Side-chain replacements in a nanobody modeled against a Micrococcaceae phosphodiesterase

The target was a phosphodiesterase from Micrococcaceae: MTPAPVSAVLGTVATAPFAVLKRFRPHRPIHTEGAGLEGTLLRTGGASGIRWIDEPGQDPVRARFSRSFGFPHGWPDILGLALRVPGAEPGDRADVLLATAGEGRLSRFVPTFHRRVPESAFASFMPYRGDRGPVLVAARPESREQPLATSPDSFRQSLAGNPWVLDLLWATPTGPWQRFGTLELRPGAPFGPDERFDPLLNVPVGARNYGWTHRLREPSYTLARTPRERPGRA

Starting nanobody, numbered sequentially along its chain: QVQLQESGGGLVQAGGSLRLSCAASGSISSMYSTTWYRQAPGKQREWVATMTSSGRTAYASSVEGRFTLSRDNAKNTVYLQMNSLKPEDTAVYYCNLSLRKGFYWGQGTQVTVSS

The predicted pose of the binder on its target:
Amino acid sequence: MTPAPVSAVLGTVATAPFAVLKRFRPHRPIHTEGAGLEGTLLRTGGASGIRWIDEPGQDPVRARFSRSFGFPHGWPDILGLALRVPGAEPGDRADVLLATAGEGRLSRFVPTFHRRVPESAFASFMPYRGDRGPVLVAARPESREQPLATSPDSFRQSLAGNPWVLDLLWATPTGPWQRFGTLELRPGAPFGPDERFDPLLNVPVGARNYGWTHRLREPSYTLARTPRERPGRA
Amino acid sequence: QVQLQESGGGLVQAGGSLRLSCAASGSISSMYSTTWYRQAPGKQREWVATMTSSGRTAYASSVEGRFTLSRDNAKNTVYLQMNSLKPEDTAVYYCNLSLRKGFYWGQGTQVTVSS
Repeated sequence: MTPAPVSAVLGTVATAPFAVLKRFRPHRPIHTEGAGLEGTLLRTGGASGIRWIDEPGQDPVRARFSRSFGFPHGWPDILGLALRVPGAEPGDRADVLLATAGEGRLSRFVPTFHRRVPESAFASFMPYRGDRGPVLVAARPESREQPLATSPDSFRQSLAGNPWVLDLLWATPTGPWQRFGTLELRPGAPFGPDERFDPLLNVPVGARNYGWTHRLREPSYTLARTPRERPGRA
Repeated sequence: QVQLQESGGGLVQAGGSLRLSCAASGSISSMYSTTWYRQAPGKQREWVATMTSSGRTAYASSVEGRFTLSRDNAKNTVYLQMNSLKPEDTAVYYCNLSLRKGFYWGQGTQVTVSS
């Protein structure tokens, strides 16, 4: 498998807008305008080479739905879905960050803009390292009678009594998406101001990062000249 | 306060059937998930099956095709129908109810499948 220059380019493109947003809202480890969610992440298994994907079971999940740029309501935005599930050891966690993307072999690396929650996938963009090579993760919403709005209050209100259900998918960088589970989410408590997602350190059970993934993160540090700390990560 | 009552376990010959029940009482919503686990002596607890709040089901590969989940929302009860039982299915079966504030576990019900 050759290195993934497409993944490197897409990773840089995907992180640049996020880094700009962090520059205007420093000291917030999690996006300020989002909907806190909770529920069940059900895994039915797969053949990805990552234990979290391949071993059937269920995880409690906390999640956050957000607009990545925070544009005014009604404007298109890249939509984010951050998942937090248990890690390998008690007290550990895994953070999976997903954002709206295309679903094709190339378009899965291109973020997409939406005014309403689409039925297309939220994807990880950067592959995880598994025992059988690189693995992408995605969550594809099931169809709803009416599309969900993207403002946090409207989003939470639409889910009261009517959970948000997504198919969990994995793929190799160029392969077909394969289902490994279901994500079922309801409104939940907001994340606290000191809580942070760290998808590079908090990887799913049995997954690792590629070394070049850390280099993709460096452009956001270059753009963010503010002091950025990880206080909850001793 | 949520309480779970498991029932339906027992002794059965190989090839037989049992139906386990997990009845929830107290101030609950039926909107989360119900999961069955099992633990054989000397083994780690094993996931068996889950029904989500929307009614979706999933099964461990060792039981798929033989075990079926169903639910009676009026009684807040989830059933596990276990057919074509094998001695390997012998275990204590635990019901787990996932709610907003956490997990609730039953005390377990013994299932024994004789050769």

All structures and outcomes were computed rather than measured, so every effect on binding is a prediction.

In step 1, Y32L+T50Y ranked far lower than the starting design, which remained the parent sequence. Binder Y32 in CDR1 had rested against target R186, and T50 in CDR2 against target L42. The variant could not be placed reliably. A tyrosine may have been too large beside L42, but the two replacements were not separated.

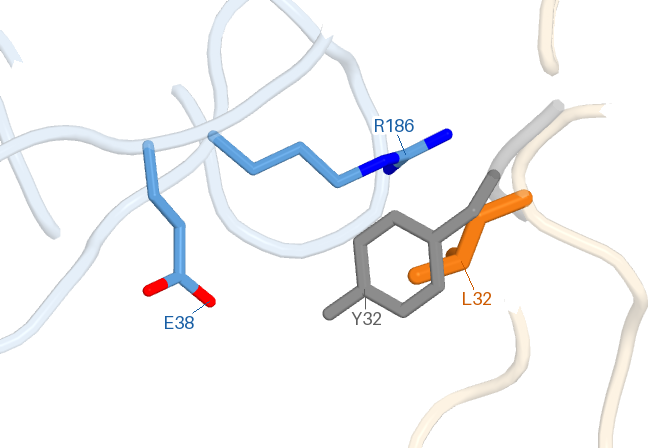
Y32L near target E38 and R186, with the old side chain gray, the new one orange and target residues blue. Dashes in these pictures mark polar contacts in a single prediction; the text counts only contacts that most of the models share.

In step 2, M31I+L99N ranked far higher and became the parent sequence. Neither original residue had a stable target contact. Binder I31 in CDR1 now grazed target R186, while N99 in CDR3 still had no steady partner. The pose shifted, and binder S33 lost its hydrogen bond to target T40. These contacts did not explain so large a gain.

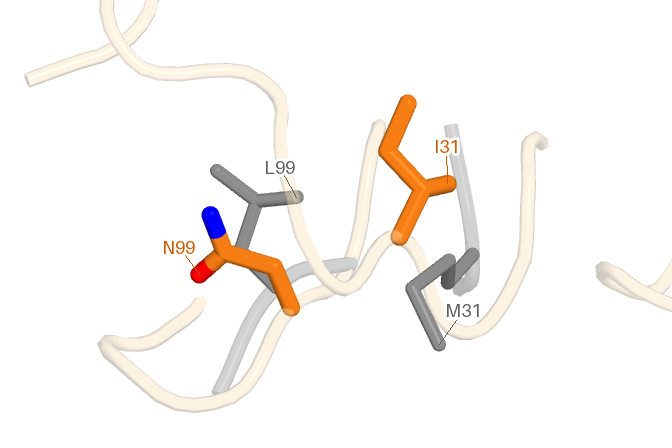
M31I+L99N, with no target residue near enough to be drawn.

Step 3, T35I+T50H, was strongly disfavored by the calculation. Binder T35 in CDR1 had lain against target Q58, and T50 against target L42. No dependable pose emerged for the variant. Both replacements added bulk, so crowding was a plausible cause.

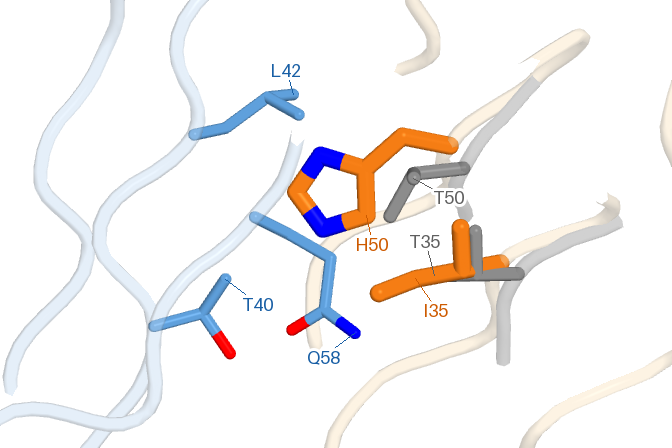
T35I+T50H near target T40, L42 and Q58.

Step 4, S33T+T35N, gave a much poorer predicted binder. In the parent sequence these CDR1 residues touched target T40 and Q58, respectively, whereas the variant's placement was uncertain. Both new side chains were still polar, which suggested that shape mattered at one or both positions.

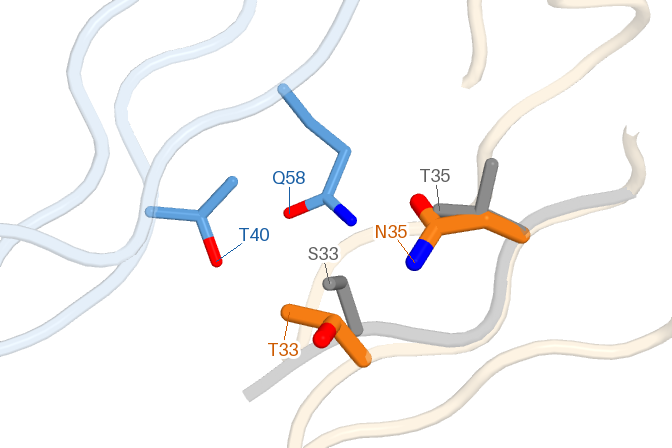
S33T+T35N near target T40 and Q58.

In step 5, K101S+F103L was favored by the calculation and was carried forward. Binder position 101 in CDR3 had no steady target contact before or after. F103 had touched target Q58 and P60, and the smaller leucine kept only the nonpolar contact with P60. Binder S33 also regained its hydrogen bond to target T40, which may have contributed, although neither replacement could be credited alone.

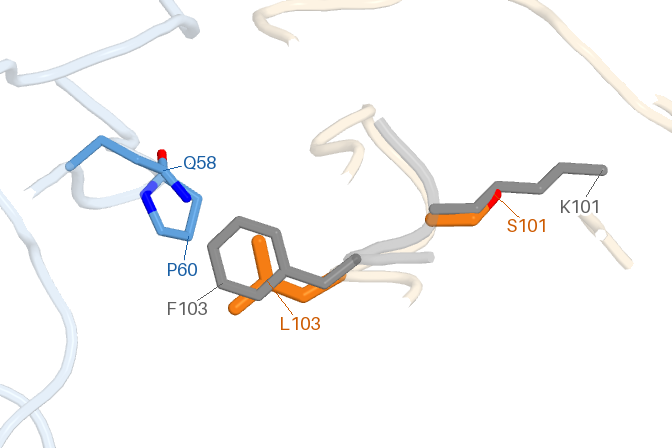
K101S+F103L near target Q58 and P60.

Step 6, S53G+A58F, ranked far below the new parent sequence. In CDR2, binder S53 had hydrogen-bonded to target R186, and A58 had lightly brushed target L42 and T44. The variant had no reliable pose. Glycine removed a hydroxyl and phenylalanine put a ring where a methyl group had sat, and either could have been responsible.

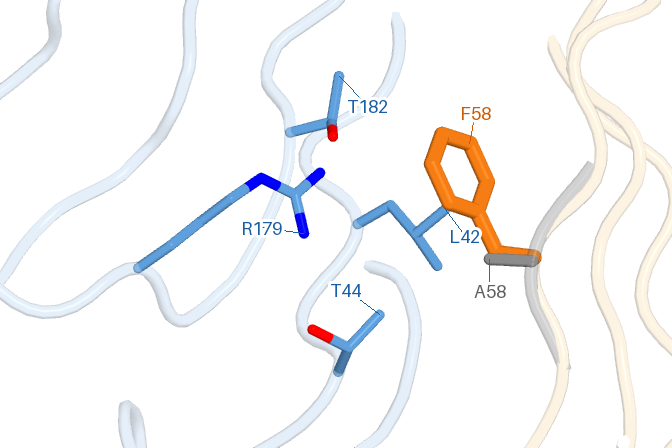
A58F near target L42, T44, R179 and T182.

In step 7, S33Y+A58L produced a far poorer predicted binder. Binder S33 had fitted against target T40 and hydrogen-bonded to it, while A58 had just reached target L42 and T44. New contacts could not be assigned with confidence. Both replacements enlarged small residues, consistent with limited room at one site or both.

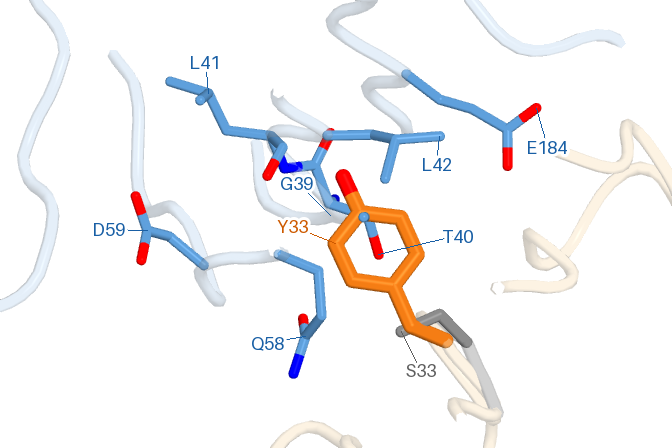
S33Y near target T40, L42, Q58 and their neighbors.

Step 8, S33L+R56N, was heavily disfavored by the calculation. Leucine lacked the hydroxyl that binder S33 had offered target T40. Asparagine, short and neutral, could not reproduce the salt bridge from binder R56 in CDR2 to target E142, and might not reach target V165 as arginine had. Without a trustworthy pose, these explanations remained inferences.

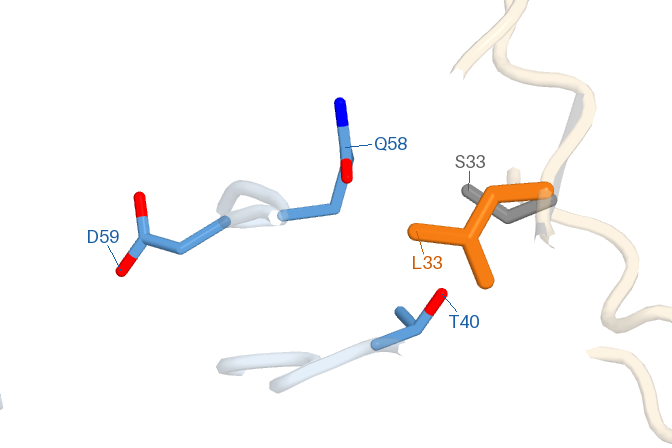
S33L near target T40, Q58 and D59.

In step 9, T50S+R56Y ranked much lower than the parent sequence. Binder S50 still touched target L42. Y56 exchanged the salt bridge to target E142 and the contact with V165 for packing against L42 and T182 and a hydrogen bond to R179. Elsewhere, binder R100 gained packing against target E38, but both S33 and the backbone contact at Y32 lost their hydrogen bonds to target T40. The new contacts apparently did not make up for the lost polar ones.

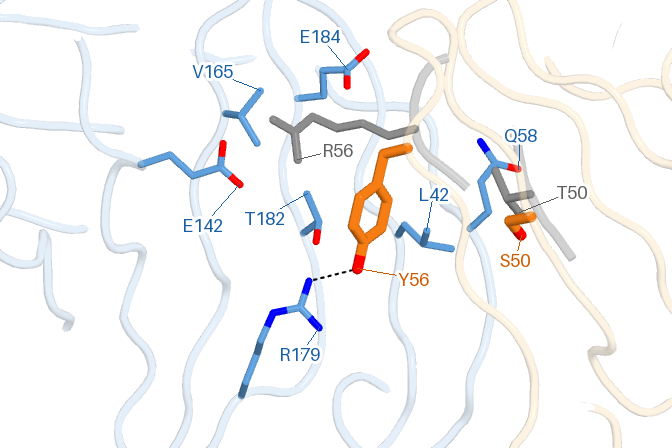
T50S+R56Y near target L42, E142, V165, R179 and T182.

Step 10, Y32F+R100K, ranked about level with the parent sequence and was not retained. Binder F32 still lay against target E38 and G39 and also reached R186, but the hydrogen bond to E38 and the backbone hydrogen bond to T40 were gone. Binder K100 only skimmed E38, where arginine had formed a salt bridge. These polar contacts therefore appeared dispensable in this setting.

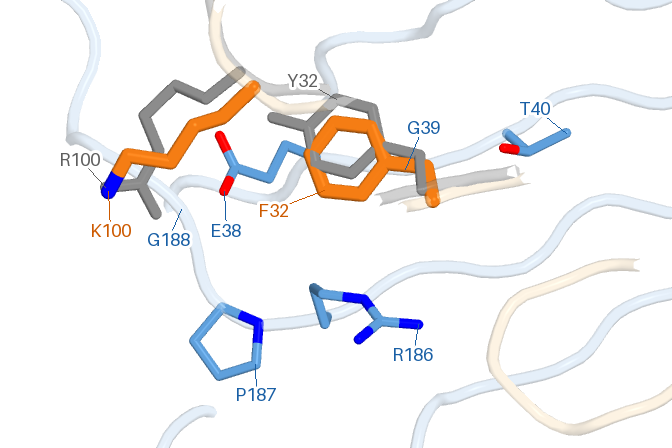
Y32F+R100K near target E38, G39, T40 and R186.

In step 11, Y32G+S98T was a much poorer predicted binder. Binder Y32 had covered target E38 and G39, and S98 in CDR3 had made marginal contact with target Q58 and P60. The variant could not be positioned with confidence. Glycine may have cost packing and loosened CDR1, although an effect of the branched threonine could not be excluded.

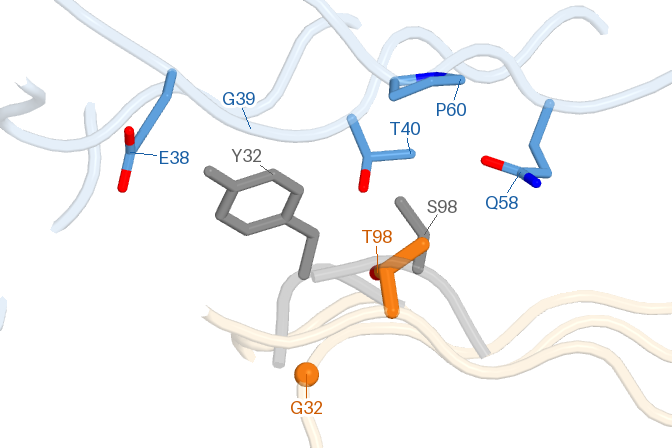
Y32G+S98T near target E38, G39, T40, Q58 and P60.

Step 12, S33Y+T50V, ranked far lower. No credible pose replaced the one in which binder S33 bonded to target T40 and T50 met target L42. Valine is close to threonine in size, so the bulky tyrosine was the more obvious suspect, but losing the hydroxyl at position 50 may also have mattered.

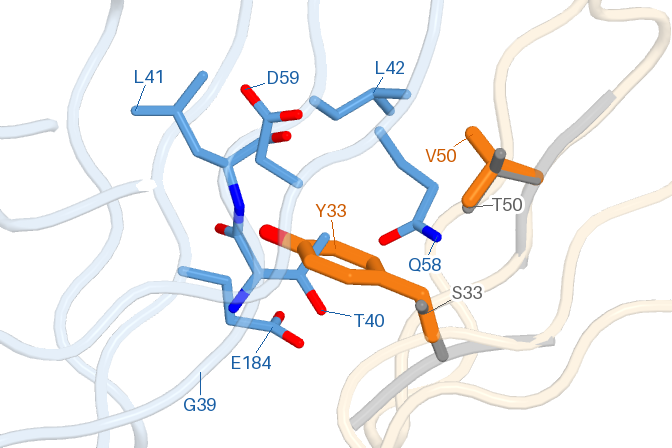
S33Y+T50V near target T40, L42, Q58 and their neighbors.

In step 13, Y32L+R100E left the ranking essentially unchanged, and the parent sequence was kept. Binder L32 preserved the packing against target E38 and G39 and the backbone hydrogen bond to T40, though not the hydrogen bond to E38. Binder E100 put a negative charge beside E38 in place of the salt bridge. Binder S33 lost its bond to T40, while T50 and T52 gained contacts with target Q58 and T40, respectively, perhaps in compensation. The tolerance of leucine here pointed to T50Y as the likelier problem in step 1, although the parent sequence had since changed.

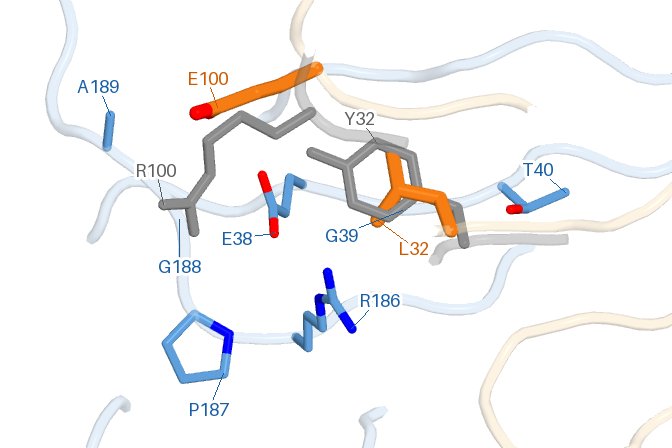
Y32L+R100E near target E38, G39, T40 and R186.

Step 14, T35V+S54Q, was strongly disfavored by the calculation. Binder V35 kept the contact with target Q58. S54 in CDR2 had hydrogen-bonded to target E184, whereas the longer glutamine only brushed P163, V165, E184 and R186. Binder Y32 lost its packing and hydrogen bond with target E38 and its backbone bond to T40. New contacts from binder T52, N96 and S98 to target L42, Q58 and T40, respectively, seemed insufficient to offset this. A short hydroxyl side chain probably suited the E184 carboxylate better, but S54Q was not tested alone.

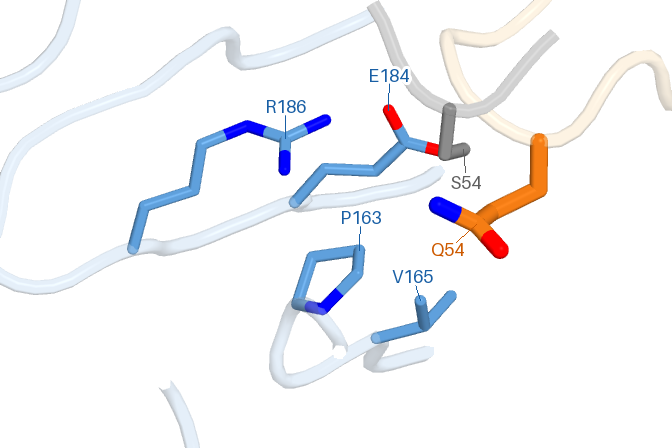
S54Q near target P163, V165, E184 and R186.

In step 15, R56H+S98Y gave a better predicted binder and was adopted. Binder H56 traded the salt bridge to target E142 and the contact with V165 for hydrogen bonds to both E142 and E184 and packing against T182. Y98 lay against target G39, whereas serine had only grazed Q58 and P60. The pose shifted: binder T50 gained contact with target Q58 as T35 lost it, and Y32 gave up its G39 contact and its backbone bond to T40. Histidine, unlike tyrosine in step 9, engaged both glutamates, and the absence of a side chain on G39 may have left room for an aromatic ring. Either replacement could have produced the gain.

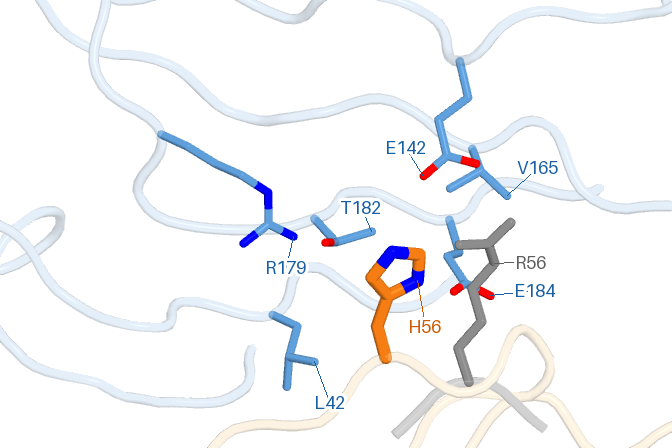
R56H near target E142, V165, T182 and E184.

The best design overall carried M31I+R56H+S98Y+L99N+K101S+F103L, ranked far higher than the start and had a confidently predicted interface: QVQLQESGGGLVQAGGSLRLSCAASGSISSIYSTTWYRQAPGKQREWVATMTSSGHTAYASSVEGRFTLSRDNAKNTVYLQMNSLKPEDTAVYYCNLYNRSGLYWGQGTQVTVSS

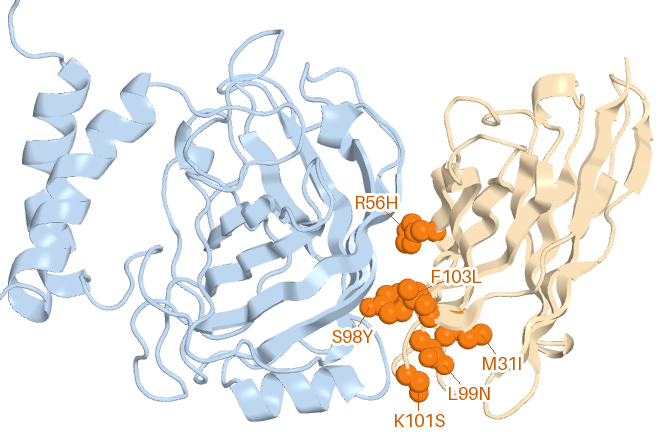
The whole final complex, with the target pale blue, the binder pale orange and side chains that differ from the start as orange spheres.

Taken together, the predictions favored a binder whose CDR2 offered compact hydrogen-bonding groups to the target's charged residues. Binder T52, S53 and S54 all bonded to target E184, S53 also bonded to R186, and H56 linked E142 and E184. Small residues were favored nearby: binder S33 at target T40, T50 against L42 and Q58, and A58 against L42 and T44. Aromatic side chains completed the interface, with binder Y32 on target E38 and R186, Y98 on G39, and framework W47, which was never varied, on P56, G57 and Q58. Position 32 appeared to need bulk more than a hydroxyl, since variants with phenylalanine or leucine held their rank, and a positive charge at binder position 100 seemed optional.

The calculation disfavored every variant that enlarged binder S33 or A58, or replaced T35 or T50 even conservatively. It also disfavored those that removed the hydroxyl of S53 or S54, reduced Y32 to glycine, or put asparagine or tyrosine at position 56. Because all replacements came in pairs, these were patterns rather than isolated effects. The one large predicted gain came from binder positions 31 and 99, which had little direct contact, so loop residues bordering the interface also appeared worth varying.